The target is a bacterial integron gene cassette protein, and the binder is an 80-residue minibinder with three helices.

Target sequence: MFQLNVSDLLASYPGDSRELAFEGEVIPGYYPDITFTSPLDFTVKLIALDDGVEVVFESLQTEVQYEGNTHTISLSNVPRTFKELYDPIAPDDIKFIEKGNIDMKEILYEEILMAIL

Starting design: NKEERKEQYIEVLKLLNKTIQKFANHASPEQKQELMEIHEEKAEKIIEVVEEEGEDFSELIRRVKRMAVRVIMEFVRKNQ

Modelled complex:
Amino acid sequence: MFQLNVSDLLASYPGDSRELAFEGEVIPGYYPDITFTSPLDFTVKLIALDDGVEVVFESLQTEVQYEGNTHTISLSNVPRTFKELYDPIAPDDIKFIEKGNIDMKEILYEEILMAIL
Amino acid sequence: NKEERKEQYIEVLKLLNKTIQKFANHASPEQKQELMEIHEEKAEKIIEVVEEEGEDFSELIRRVKRMAVRVIMEFVRKNQ
């Protein structure tokens, strides 16, 4: 449940938004030495822009074990921008919409790794 | 203070190197070489970030950590 189709939102007016909640999500545990010991719960707000979608993780909750330590991860208000058109000179933190879809998995892993490293 | 900023810069590079080497221990010799090439490319950008940033060390650390995380994620993605 980490890919979202945003075609309807892209066709709406800038400023239009949706809020979605996900509970009990499982991210594949393929990163070395990182084990999810709790499912991932998160809430996301999607906001239409002129040229894309802003994705705001209003809440993000999980638990991981790394290097023998248990990390409780609780993040709020983490914004990410997805642009509709690829731009090779965009800042590194800008993502791109592919075939009307956004993939939240990479962002979720990035924020989890940022929190434990 | 230039001396304090140099020390901050060295700590940032040590963190980045340690993080990347940890994930390299799970890699074949060919994968290690690819990771080293990515790391060398990113090192120049890290130096630019350090030189551009003002005096907020916490934000500098956060930006460098994010660059390291992105190198790790690219490596994992390529080797799945």

Every structure, gain and loss described here is a computational estimate, with no measurement behind it.

The binder's third helix lies against a target helix, with Val69 and Met73 meeting the target's Glu110 and Leu113, and Arg66 and Arg70 forming salt bridges to its glutamates. From the first helix, Lys22 reaches the target's Tyr66 and Glu67.

Each step mutates the baseline, the best design so far, and is compared with it. Mutations are dropped unless described as kept. Residues belong to the binder unless assigned to the target.

## Step 1

In p.Lys22Gln + p.Lys65Gln + p.Arg70Phe, three positive charges go. Lys22 pairs with the target's Glu67, Lys65 contacts its Met114 and Leu117, and Arg70 pairs with its Glu110. The variant ranks far lower, and no reliable pose emerges. Losing salt bridges to such an acidic surface is a plausible cause.

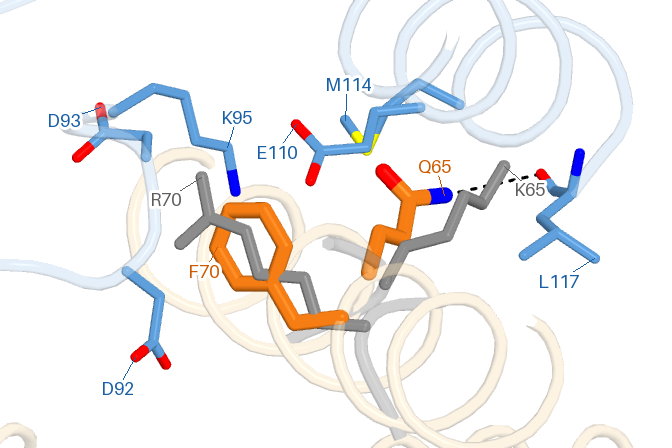
p.Arg70Phe and p.Lys65Gln near the target's Asp92, Glu110 and Leu117, with old side chains gray, new ones orange and target residues blue. Throughout, dashed lines are the polar contacts of just the one model drawn; the discussion ignores those that don't recur across predictions.

## Step 2

The mutations are p.Lys22Arg + p.Arg66Glu + p.Ile72Val. Lys22 contacts the target's Tyr66 and Glu67, Arg66 bridges to its Glu110 and Glu111, and Ile72 rests on its Tyr31. This is a much poorer predicted binder, with uncertain placement. Glu66 would face acids, so repulsion may contribute.

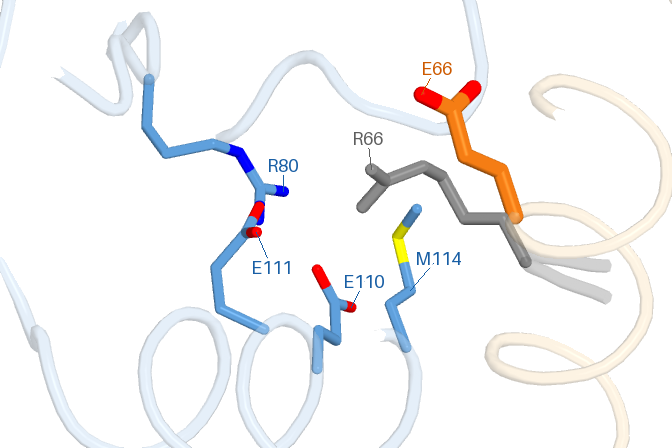
p.Arg66Glu beside the target's Arg80, Glu110 and Glu111.

## Step 3

With p.Thr19Ser + p.Val76Ile, the changes fall on Thr19, which grazes the target's Leu117, and Val76, which sits against its Tyr30 and Tyr31. The design scores below the baseline. Its pose is too uncertain to show why.

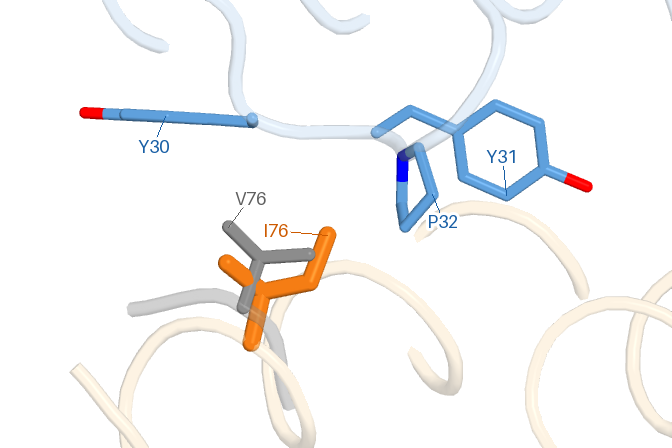
p.Val76Ile by the target's Tyr30, Tyr31 and Pro32.

## Step 4

Two valines become aromatic in p.Val69Phe + p.Val76Tyr. Val69 lies against the target's Glu110, Leu113 and Met114, and Val76 against its Tyr30 and Tyr31. The result ranks far lower and lacks a dependable pose. The rings may be too bulky where the helix approaches the target closely.

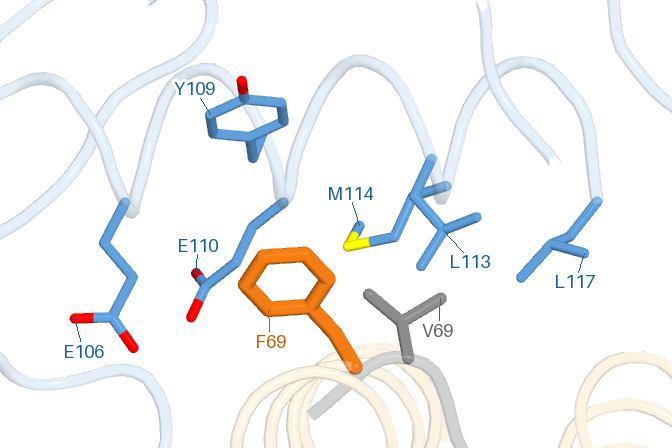
p.Val69Phe facing the target's Glu110, Leu113 and Met114.

## Step 5

Next is p.Lys22Leu + p.Arg70Val + p.Met73Gln. Lys22 and Arg70 pair with the target's Glu67 and Glu110, while Met73 spans its Tyr31, Tyr109 and Leu113. The variant is a poorer predicted binder. Leu22 touches the target's Tyr66, Val70 its Asp92, and Gln73 hydrogen-bonds to its Glu106 backbone. These contacts probably cannot replace the lost salt bridges and nonpolar packing.

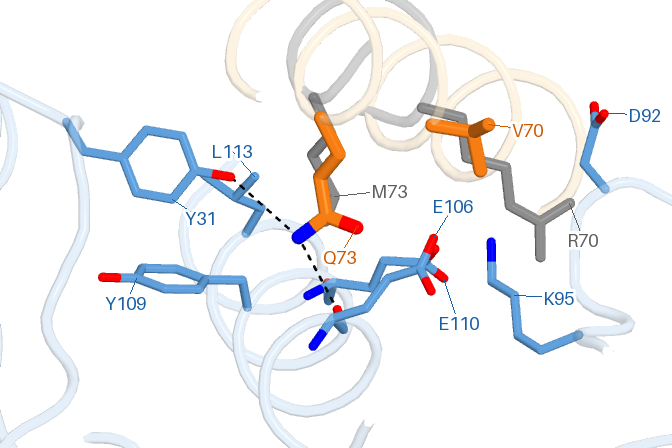
p.Met73Gln and p.Arg70Val near the target's Tyr31, Asp92, Glu106 and Glu110.

## Step 6

In p.Asn25Arg + p.Phe75Tyr, neither original residue has a lasting target contact. The design scores far above the baseline, and both mutations are kept.

Arg25, in a loop, forms salt bridges with the target's Asp33 and Glu67, while Tyr75 makes no steady contact. The pose shifts: Lys18 meets the target's Leu117, and Lys22 exchanges its salt bridge for hydrogen bonds involving its own backbone and that of the target's Ile116. Anchoring to the two acids is the likeliest explanation, although neither mutation is tested alone.

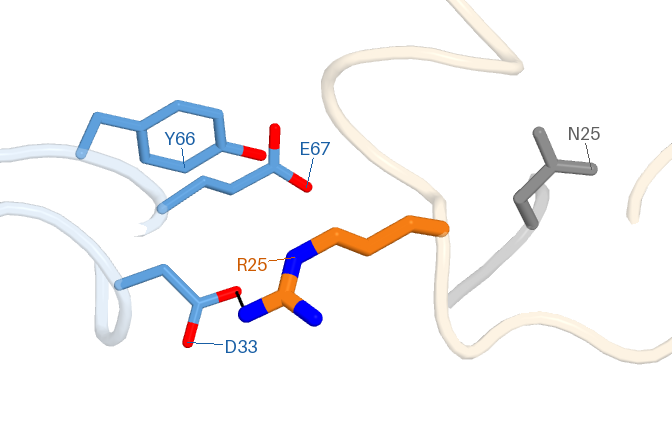
p.Asn25Arg by the target's Asp33, Tyr66 and Glu67, with the old binder overlaid on the new pose.

## Step 7

The set is p.Ile46Val + p.Val50Ser + p.Arg66Ile. Ile46 brushes the target's Pro91 and Asp93, and Val50 has no steady contact. Arg66 pairs with the target's Glu111 but lies near its positive Arg80. The variant ranks higher, and all three are kept.

Ile66 packs against the target's Arg80, Asp93 and Met114, while Val46 and Ser50 offer little or no contact. Arg62 takes over the Glu111 salt bridge, though it too nears Arg80. A neutral residue may suit the mixed charges around position 66 when a neighbour supplies the ion pair.

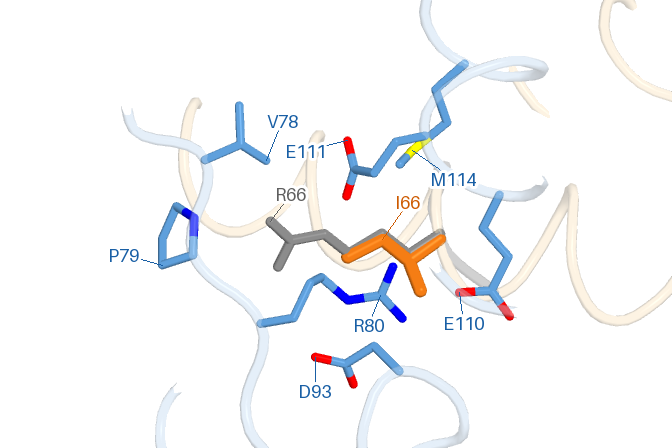
p.Arg66Ile among the target's Arg80, Asp93, Glu111 and Met114.

## Step 8

Both sites in p.Glu37Asp + p.Ala43Gly are in the second helix, without steady target contacts. The design is a far poorer predicted binder, and its pose is unresolved. Contacts do not explain this, but aspartate and glycine favor helices less than the residues they replace, so the fold may suffer.

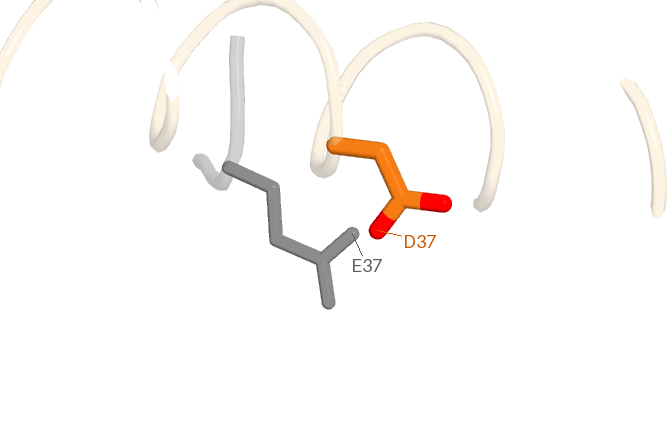
p.Glu37Asp, with no target residue close enough to draw.

## Step 9

In p.Leu15Thr + p.Lys42Ala + p.Arg62Glu, Leu15 starts at the fringe of the target's Leu117, while Lys42 and Arg62 pair with its Asp92 and Glu111. The variant scores far below the baseline. The pose moves, Thr15 and Ala42 lose contact, and Glu62 only skims the target's Met114. Removing one positive partner and reversing another probably loosens the hold on these acids.

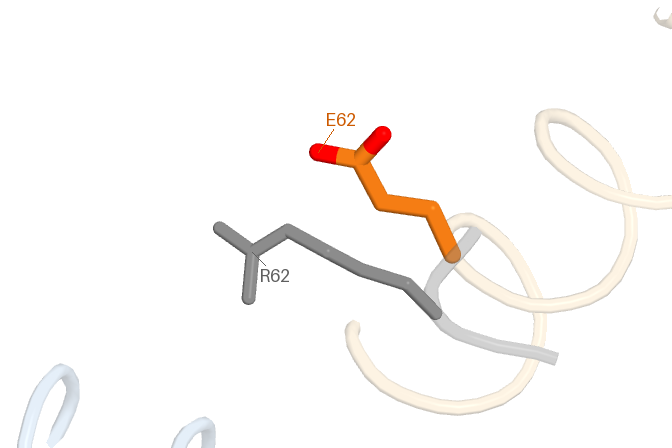
p.Arg62Glu, with the old binder overlaid on the new pose and no target residue close enough to draw.

## Step 10

The mutations are p.Phe23Tyr + p.Met73Val + p.Arg77Tyr. Phe23 nestles among the target's Tyr66, Leu113, Ile116 and Leu117. Met73 covers its Tyr30, Tyr31, Tyr109 and Leu113, and Arg77 grazes its Tyr30. This design ranks far lower.

Tyr23 instead meets the target's Pro32 and Asp33, Val73 reaches only its Glu106 and Tyr109, and Tyr77 touches its Lys105. The added hydroxyl may fit poorly in the nonpolar patch, and valine seems too short to replace methionine.

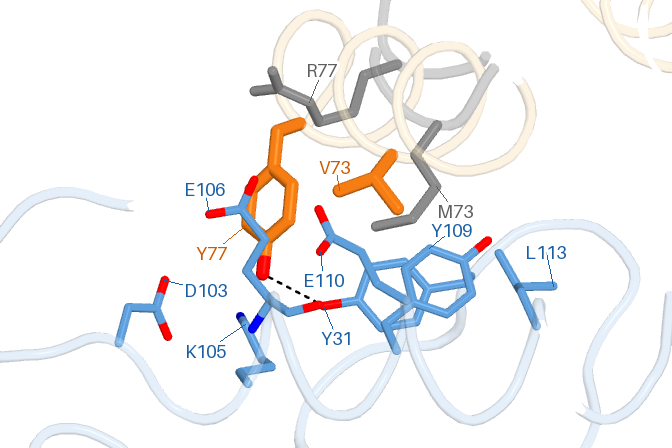
p.Met73Val and p.Arg77Tyr near the target's Tyr31, Lys105, Glu106 and Tyr109.

## Step 11

Before p.Lys42Asp + p.Arg63His + p.Ile72Asp, Lys42 and Arg63 bridge to the target's Asp92 and Asp93, and Ile72 lightly touches its Tyr31. The outcome is a much poorer predicted binder with no trustworthy pose. Asp42 would confront an acidic loop and histidine is mostly uncharged, so both ion pairs are probably lost.

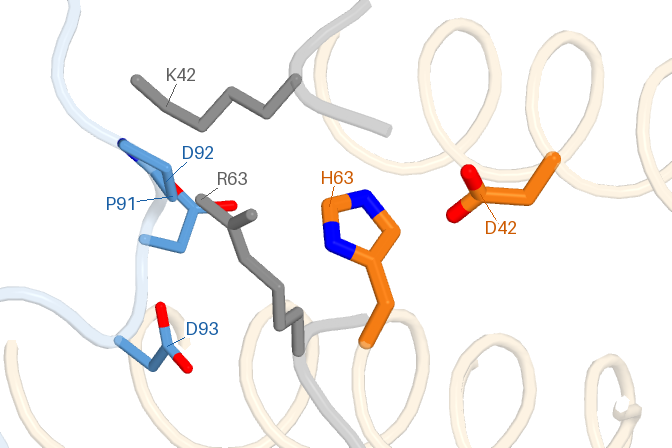
p.Arg63His and p.Lys42Asp by the target's Pro91, Asp92 and Asp93.

## Step 12

In p.Thr19Ile + p.Gln21Ala, Thr19 rests on the target's Leu117 and Gln21 has no lasting contact. The variant scores far below the baseline. Ile19 retains the Leu117 contact and Ala21 adds none, but Lys18 and Lys22 lose interactions gained in step 6. The mutated residues' own contacts do not account for the drop.

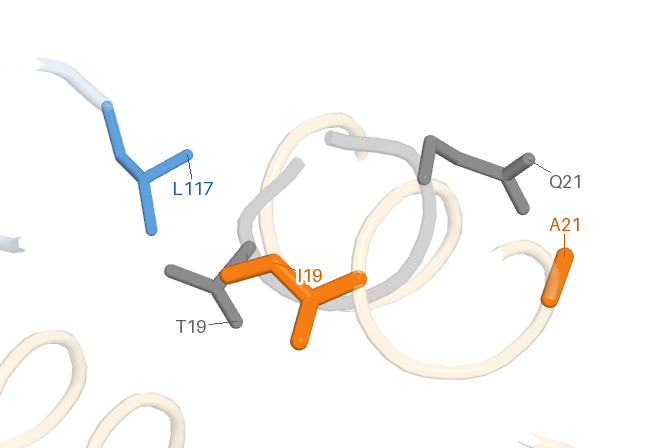
p.Thr19Ile and p.Gln21Ala, with the target's Leu117.

## Step 13

The set p.Phe23Leu + p.Met67Asn + p.Met73Val alters Phe23 on the target's Leu113 patch, Met67 on its Asp92, and Met73 on its Tyr30, Tyr31 and Tyr109. The design ranks far lower. Asn67 keeps its contact, but Leu23 disengages and Val73 merely brushes the target. Smaller side chains appear unable to fill these sites, even when hydrophobic.

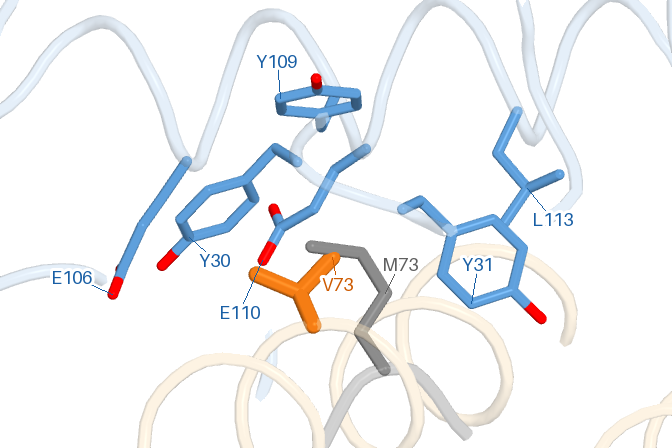
p.Met73Val facing the target's Tyr30, Tyr31, Tyr109 and Leu113.

## Step 14

Next comes p.Lys22Leu + p.Phe23Asn + p.Val49Ile. Lys22 hydrogen-bonds to the target's Tyr66 and Ile116, Phe23 covers the adjoining nonpolar patch, and Val49 touches the target's Pro91. This is a far poorer predicted binder. Leu22 and Asn23 make only glancing contacts and Ile49 no steady one, suggesting that the first helix has lost much of its grip.

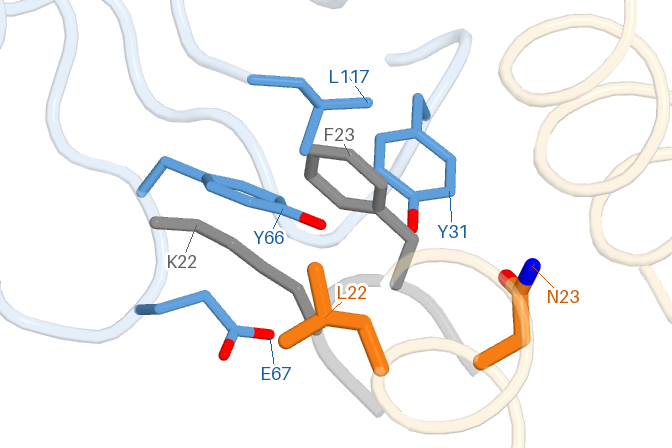
p.Phe23Asn and p.Lys22Leu near the target's Tyr31, Tyr66, Glu67 and Leu117, with the old binder overlaid on the new pose.

## Step 15

In p.Phe23Ala + p.Arg70His + p.Gln80Trp, Phe23 again leaves its patch. Arg70 hydrogen-bonds to the target's backbone at Asp92 and Ile94, and Gln80 skims its Pro32. The variant scores far below the baseline. His70 hydrogen-bonds to the target's Lys95, Glu106 and Glu110, but Ala23 and Trp80 have no steady contact. The new polar bonds probably cannot offset the missing phenyl ring.

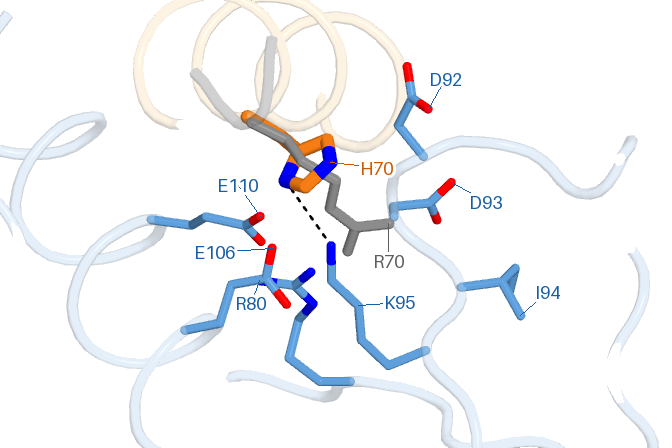
p.Arg70His among the target's Asp92, Lys95, Glu106 and Glu110.

## Step 16

The mutations are p.Thr19Ile + p.His26Lys + p.Asp56Ser. Thr19 lies on the target's Leu117, His26 grazes its Asp33, and Asp56 has no lasting contact. The design is a better predicted binder, and all three are kept.

Direct contacts at these sites scarcely change, though Arg77 gains a hydrogen bond to the target's Tyr30 backbone. Isoleucine may suit the leucine it faces, and the other two mutations make the binder more positive toward an acidic surface. Since Ile19 also appears in step 12, its effect seems to depend on, or be outweighed by, the accompanying mutations.

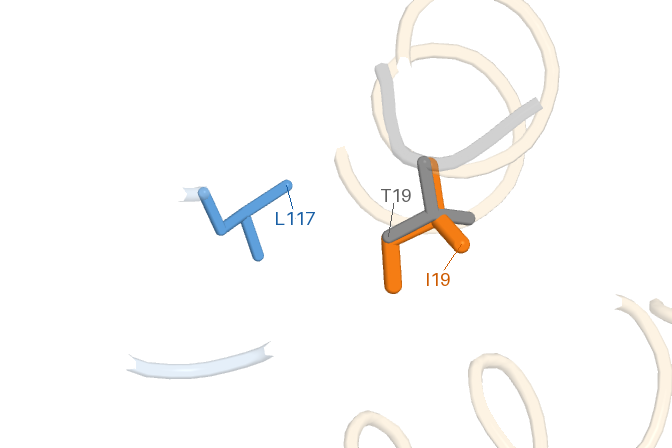
p.Thr19Ile beside the target's Leu117.

## Step 17

With p.Lys18Phe + p.Lys45Val + p.Val69His, the affected contacts are Lys18 on the target's Leu117, Lys45 on its Pro91, and Val69 on its Glu110 and Leu113. The variant ranks far lower and cannot be placed reliably. Crowding at position 69 and reduced positive charge are both possible causes.

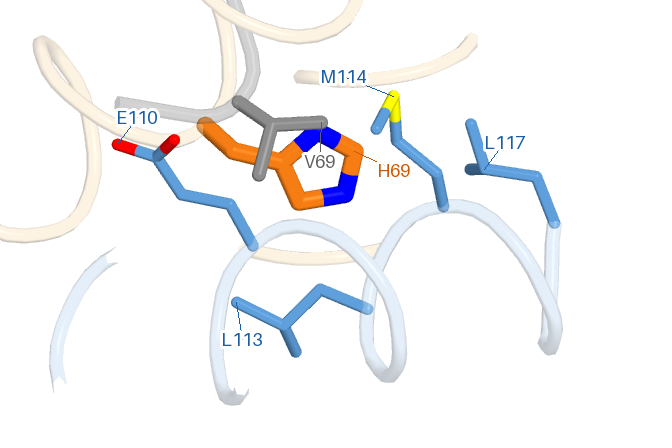
p.Val69His facing the target's Glu110, Leu113 and Met114.

## Step 18

In p.Arg25Lys + p.Met67Glu, Arg25 pairs with the target's Glu67, and the binder's Met67 lies on the target's Asp92 and Asp93. The result scores far below the baseline. Lys25 preserves the salt bridge, whereas the new glutamate sits close to the target's Asp92. Repulsion there is the more likely cause.

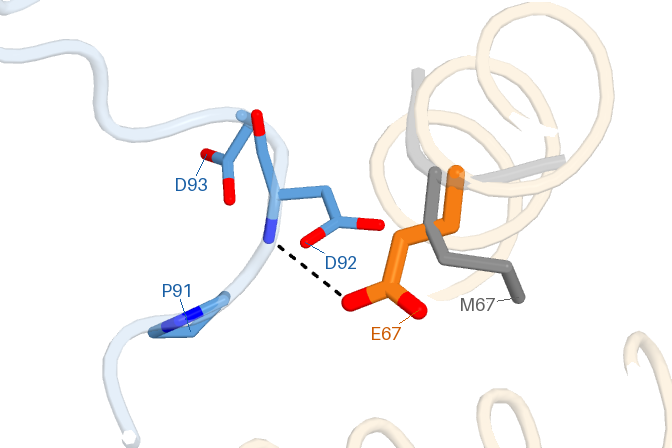
p.Met67Glu by the target's Pro91, Asp92 and Asp93.

## Step 19

The pair p.Lys65Val + p.Val69Tyr changes Lys65, on the target's Met114 and Leu117, and Val69, on its Glu110 and Leu113. The design is a much poorer predicted binder. Both sites keep their contacts and Tyr69 adds the target's Tyr109, but Lys42, Lys45 and Val49 come away from the target's Pro91 and Asp92. The larger ring may tilt the binder, lifting the second helix off that loop.

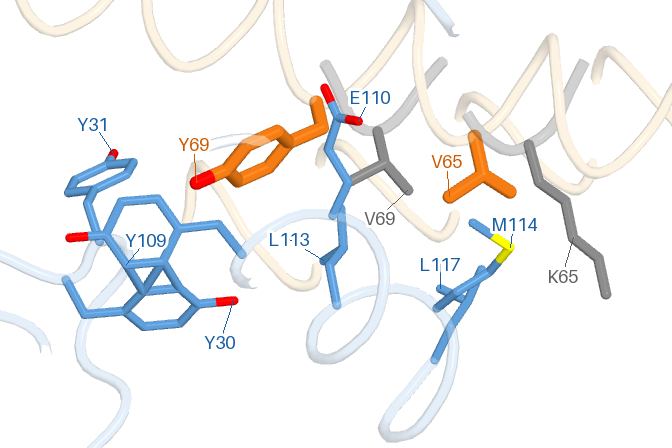
p.Val69Tyr and p.Lys65Val along the target's Tyr109, Leu113, Met114 and Leu117.

## What the predictions favor

The best design is the step 16 baseline, combining the mutations of steps 6, 7 and 16. It ranks far above the start, and its interface is modelled with confidence.

Final design: NKEERKEQYIEVLKLLNKIIQKFARKASPEQKQELMEIHEEKAEKVIEVSEEEGESFSELIRRVKIMAVRVIMEYVRKNQ

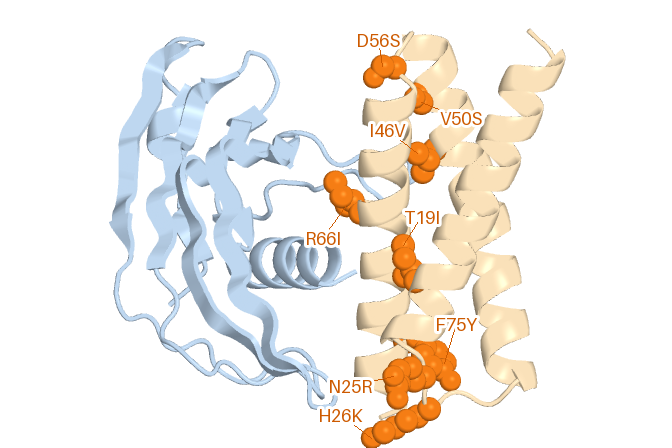
The final complex, with the target pale blue, the binder pale orange and side chains that differ from the start as orange spheres.

Because mutations come in groups, preferences at single positions are inferences. The predictions favor a closely fitted nonpolar center. Phe23 covers the target's Tyr66, Leu113, Ile116 and Leu117, and the long, flexible Met73 reaches its Tyr30, Tyr31 and Tyr109. A small Val69 fits against the target's Leu113, and a neutral Ile66 between its Arg80 and Met114.

Around this center, they favor positive side chains facing the target's acids: Arg25 to Glu67, Lys42 to Asp92, Arg63 to Asp93, Arg62 to Glu111 and Arg70 to Glu106. Lys22 adds hydrogen bonds at the edge of the nonpolar patch.

The predictions argue against replacing Phe23, shortening Met73, putting a ring at position 69, or placing acids at binder positions 42, 62, 66 or 67. They also caution against weakening the helices, even away from the interface.